Designing a minibinder against a Gulosibacter phosphodiesterase

The binder covers a largely helical surface on its target, a glycerophosphodiester phosphodiesterase family protein from Gulosibacter. The helices and a neighbouring loop present methionine, valine, isoleucine, alanine and leucine side chains, along with several glutamines and arginines.

Target sequence: MHYFDQQTPRVIAHRGESSTAPENTAAAFHSALELGADVLETDIHVTADNRAVLWHDPVLARWDDTPTVISSLTLAQLQSRRRGPHHILELGEALAQFPRTRFNIDVKTPAAIAATATAIRETGASHRVLLTSFDQRTIDALRALVPDSFFGTGQQAVMQAVIAVALRSKRLLRRALDGADAVQIPAAVRGLSLVSPRLMDAYRRHAREVHVWTVNDAELMQRLLVVGVAGIITDQPALARQVIDRVEDGAGAQE

Starting binder, 64 residues: MKKKPKEIMEEALFEVLKFVLENGDIDLDMDIDFDKIYNDEKLQLEFAKQLKKLLEKLKKIKKN

At the start, the binder's first helix lays Phe14, Leu17, Lys18, Val20 and Leu21 against this surface, while its Glu10 and Glu11 form salt bridges with target Arg190. Binder loop residues Leu28 and Phe34 meet target Leu167 and Ile163, respectively. Below, every residue numbered above 100 is the target's, and the others are the binder's.

All structures and changes in binding are computed predictions, not laboratory measurements. Each design is compared with the parent sequence, meaning the best one found up to that point.

1. F14N greatly reduces predicted binding. In the parent sequence, Phe14 projects from the first helix onto target Met159, Val189, Arg190 and Leu192. With asparagine there, the binder cannot be placed reliably on the target. A small polar amide is probably a poor substitute for a ring that covers so much nonpolar surface. Phe14 stays.

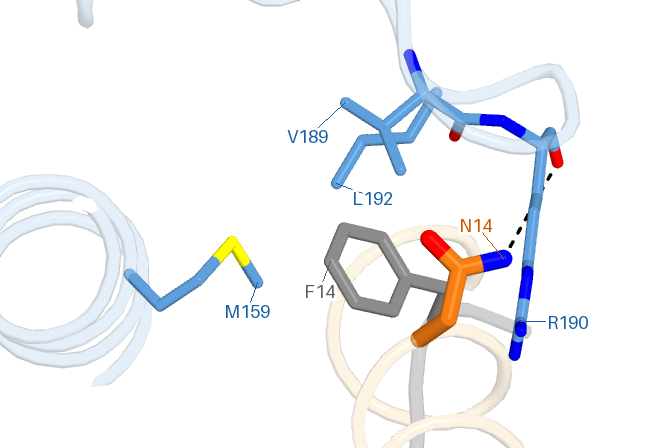
F14N is shown with target Met159, Val189, Arg190 and Leu192, with the old side chain in gray, the new one in orange and target residues in blue. Each close-up shows one of several predicted models, with close polar atoms joined by dashes; the text counts only contacts that most of the models share.

2. With L28S, predicted binding is reduced. The loop leucine rests against target Leu167, which the shorter serine only grazes. Elsewhere, binder Leu17 gains contact with Val162 and Leu21 loses Val165. Giving up a nonpolar contact between two leucines is the likely cost, and the replacement is dropped.

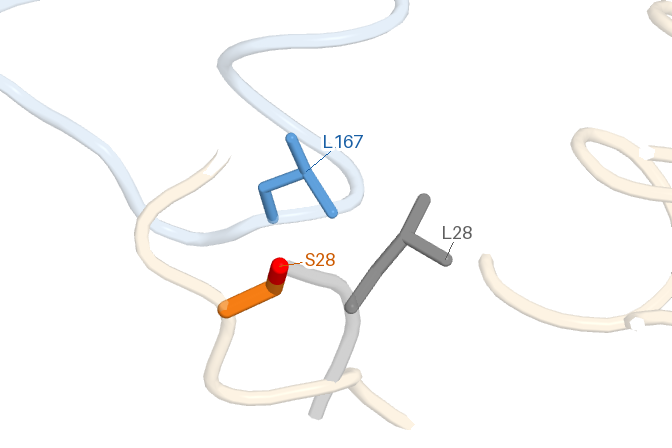
L28S is shown beside target Leu167, with the old binder superimposed on the new pose.

3. The combination F14N/L28P/D29T sharply reduces predicted binding. No dependable bound arrangement emerges. Binder Asp29 has no stable target contact to lose, but Phe14 and Leu28 both supply nonpolar packing. Since F14N alone has a similar effect, nothing can be concluded about the proline or threonine. The parent sequence stands.

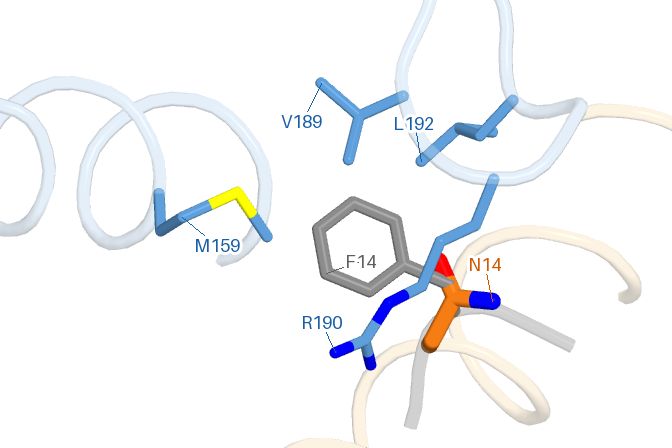
The F14N replacement in this design is shown with target Met159, Val189, Arg190 and Leu192.

4. Predicted binding is reduced by L28R. Arginine, like serine, makes little contact with target Leu167. Binder Leu17 picks up Val162 and Leu192, and Asp31 forms a salt bridge with Arg175, while the bridge from Glu11 to Arg190 is lost. A small polar residue and a long charged one both fall short, suggesting that this position benefits from a nonpolar side chain. Leu28 is retained.

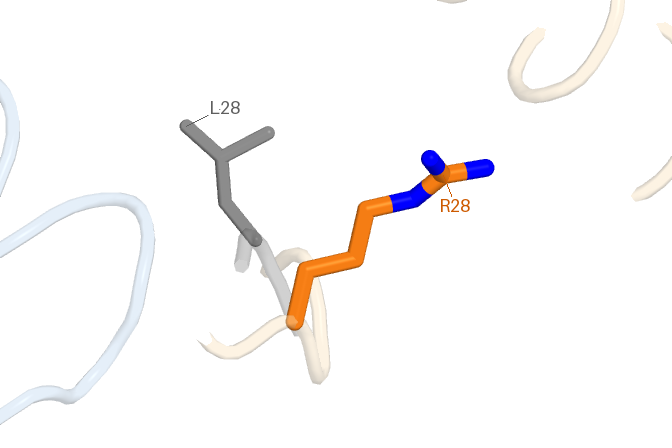
L28R is shown with the old binder superimposed on the new pose and no target residue near enough to draw.

5. E7D/N39W improves predicted binding. On the first helix, Glu7 hardly reaches target Arg190, whereas Asp7 forms a salt bridge with it. In the loop, Asn39 has no lasting contact, but Trp39 lies against target Arg137, a reasonable pairing because a broad aromatic ring can stack on arginine. Binder Leu17 also gains Val162, Phe34 gains Met159, and Tyr38 forms a hydrogen bond to Gln155. Either replacement could be responsible, and both enter the parent sequence.

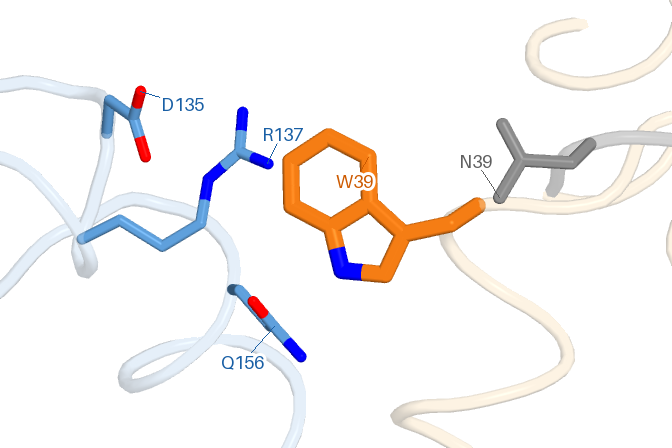
N39W is shown with target Asp135, Arg137 and Gln156.

6. Made in the new parent sequence, F14N again greatly reduces predicted binding. Removing the ring that covers target Met159, Val189, Arg190 and Leu192 leaves the binder without a well-defined position. The contacts added by Asp7 and Trp39 apparently cannot compensate, so Phe14 is kept.

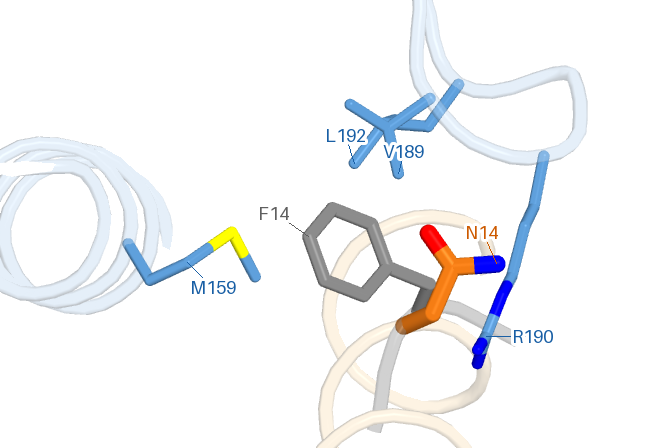
F14N is shown among target Met159, Val189, Arg190 and Leu192.

7. With L21F/M30F/D35F, predicted binding is improved. On the helix, Phe21 keeps the leucine's contacts with target Val165, Ala166 and Leu192 and extends to Val162, Arg198 and Leu199. In the loop, Phe30 settles against Leu167, which methionine only brushes. Phe35 exchanges the aspartate's hydrogen bonds to Gln156 and Gln160 for packing against those residues and against Gln136, Ala157 and Ala176. Binder Lys18 gains a hydrogen bond to the Arg190 backbone, and Leu17 and Ile32 add nonpolar contacts, although Asp27 loses its salt bridge with Arg168. The rings probably bury more surface, but their individual shares are unknown. All three are carried forward.

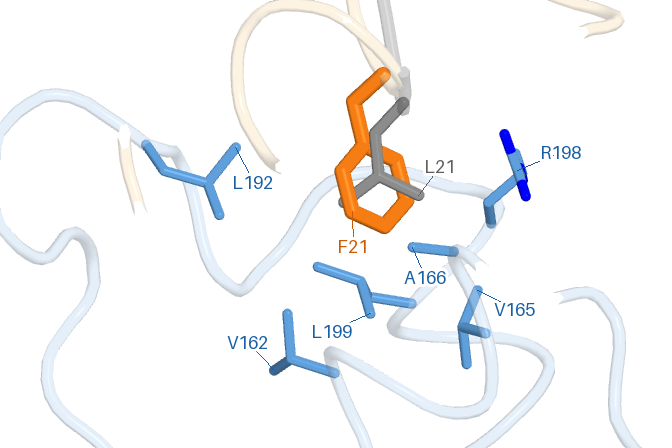
L21F is shown with target Val162, Val165, Ala166, Leu192, Arg198 and Leu199.

8. E11R/L28K brings a large reduction in predicted binding. In the parent sequence, Glu11 lies at the fringe of target Arg190 and Leu28 packs against Leu167; the variant has no reliable placement. Arg11 may repel Arg190, and Lys28 puts a charge where serine and arginine have already fared poorly. The two effects cannot be separated, and neither replacement is kept.

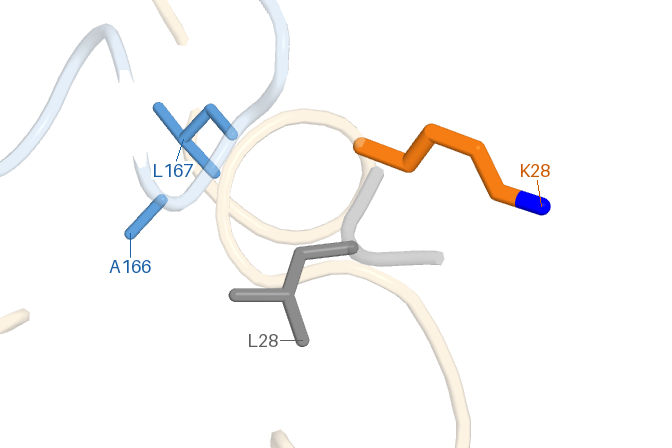
L28K is shown with target Ala166 and Leu167, with the variant overlaid on the earlier design's pose.

9. Predicted binding is greatly reduced by K18W. The helix lysine lies along target Gly191 and Leu192 and donates a hydrogen bond to the backbone of Arg190. With tryptophan, the binder's position becomes uncertain. One possibility is that the bulky double ring does not fit against this target loop. Lys18 remains.

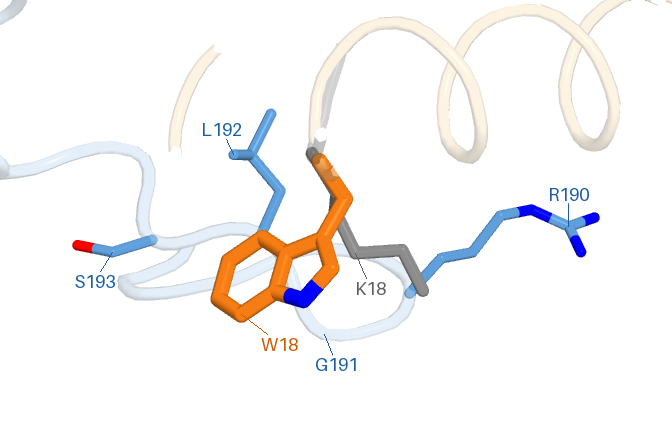
K18W is shown with target Arg190, Gly191, Leu192 and Ser193, with the variant overlaid on the earlier design's pose.

10. F35D/W39D reduces predicted binding. In the parent sequence, Phe35 contacts target Gln136, Gln156, Ala157, Gln160 and Ala176, while Trp39 contacts Asp135, Arg137 and Gln156. Neither aspartate holds a steady contact. Binder Ile32 and Phe34 also lose packing, although Leu28 and Phe30 gain some. The two rings, taken together, seem to hold this end of the loop against the target, and both stay.

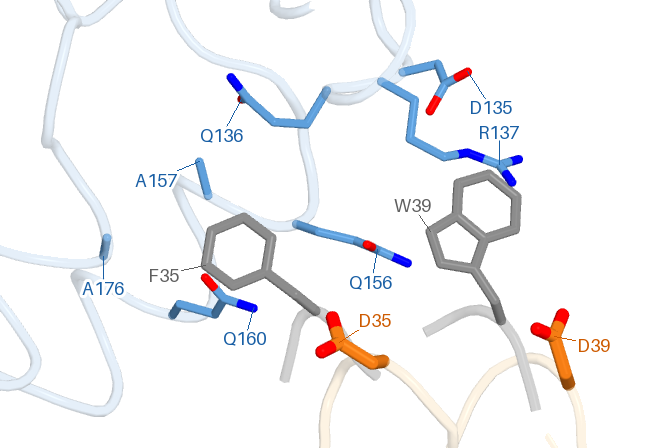
F35D/W39D is shown with target Asp135, Gln136, Arg137, Gln156, Ala157, Gln160 and Ala176.

11. The single replacement Y38F improves predicted binding. The loop tyrosine hydrogen-bonds to target Gln155 and packs against Gln155 and Gln156. Without the hydroxyl, the ring lies against Gln156, Met159 and Gln160. Binder Phe34 gains Leu167 and Leu172, and Asp27 recovers its salt bridge with Arg168. Meanwhile, Asp7 loses its bridge to Arg190, Glu10 its packing on that residue, and Leu17 its contact with Ile163. Giving up the hydrogen bond may let the ring, and the loop with it, find a more nonpolar seat. This design becomes the parent sequence.

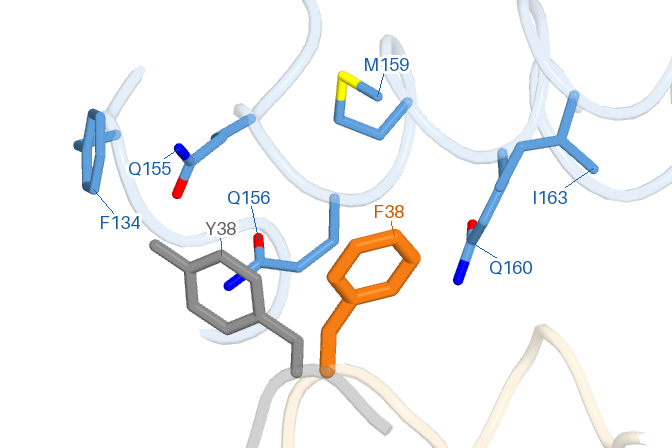
Y38F is shown with target Phe134, Gln155, Gln156, Met159, Gln160 and Ile163.

12. E11D/K18Y leaves predicted binding essentially unchanged. Asp11 forms a salt bridge with target Arg190, which Glu11 scarcely meets. Tyr18 lacks the lysine's hydrogen bond to the target backbone and only skims Gly191 and Leu192. A gain may offset a loss, and the result suggests that lysine is not indispensable here. The parent sequence is retained.

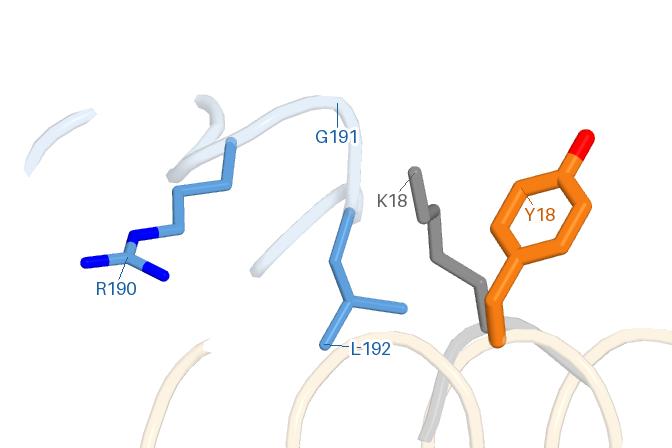
K18Y is shown with target Arg190, Gly191 and Leu192.

13. With E11Q/F35D/W39V, predicted binding is greatly reduced. Position 11 remains marginal to target Arg190. In the parent sequence, Phe35 now lies against Gln160, Leu172, Arg175 and Ala176, and Trp39 against Arg137 and Gln156; neither Asp35 nor Val39 engages the target steadily. Binder Lys18 loses its hydrogen bond, Val20 loses Ala166, and Phe34 trades a backbone hydrogen bond to Gln160 for packing. Removing both rings is again a plausible cause, though the lost charge at position 11 may contribute. The design is set aside.

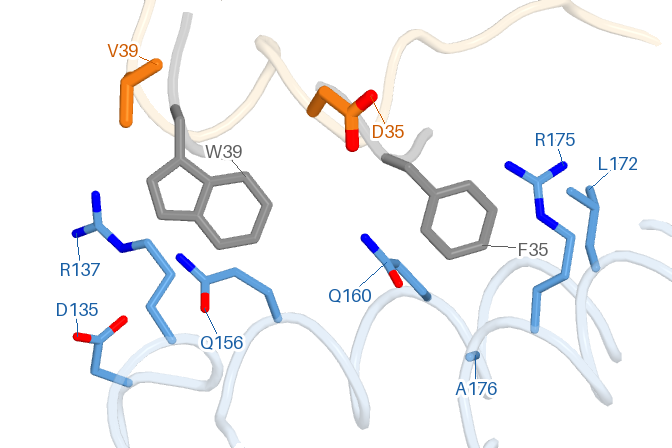
F35D/W39V is shown with target Asp135, Arg137, Gln156, Gln160, Leu172, Arg175 and Ala176.

14. Predicted binding is about the same with K6M. Lys6, on the first helix, makes only glancing contact with target Gln155, and methionine makes none that persists. The position appears to contribute little to the interface, and the parent sequence stays as it is.

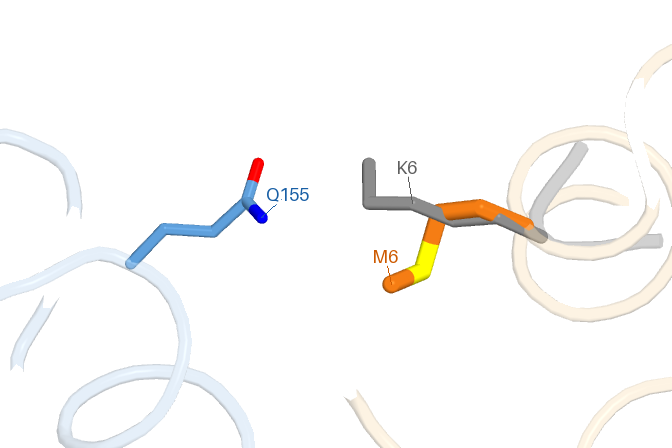
K6M is shown with target Gln155.

15. F14N/D27I strongly reduces predicted binding. Asn14 still touches target Arg190 but gives up Met159, Val189 and Leu192. In the loop, Ile27 cannot make the aspartate's salt bridge with Arg168 and finds no other partner. Binder Lys18 also loses its hydrogen bond. The outcome agrees with the other F14N designs, so the separate cost of D27I is unknown. Neither replacement is adopted.

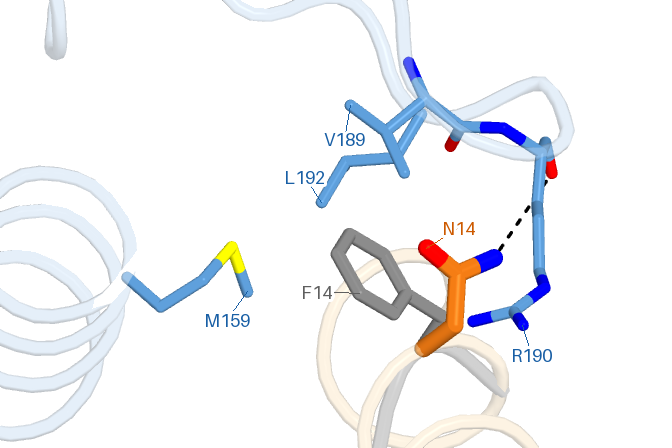
The F14N replacement is shown beside target Met159, Val189, Arg190 and Leu192.

The best sequence is design 11, which carries E7D/L21F/M30F/D35F/Y38F/N39W. Its predicted binding is greatly improved over the start, and its interface is modelled with confidence.

Final binder: MKKKPKDIMEEALFEVLKFVFENGDIDLDFDIDFFKIFWDEKLQLEFAKQLKKLLEKLKKIKKN

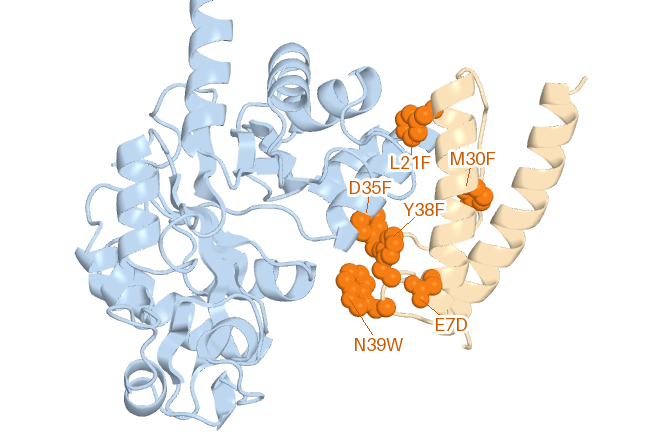
The whole final complex is shown with the target in pale blue, the binder in pale orange and the side chains that differ from the start as orange spheres.

Against this target, the predictions favor a helix with a broad nonpolar face. Binder Phe14, covering target Met159, Val189, Arg190 and Leu192, has the clearest support. Leu13, Leu17, Val20 and Phe21 extend that face, with Phe21 reaching Arg198 and Leu199. In the binder's loop, the predictions favor leucine at position 28 against Leu167 and phenylalanine over tyrosine at 38, with Phe34 covering Ile163, Leu167 and Leu172. Aromatic rings at 21, 30, 35 and 39 are also favored, although the evidence for them comes only from combined replacements.

Polar contacts border this core in the model: binder Glu10 and Asp27 pair with target Arg190 and Arg168, and Lys18 reaches the Arg190 backbone. The predictions argue against asparagine at 14, tryptophan at 18, serine or a positive charge at 28, and exchanging both rings at 35 and 39 for small or acidic side chains.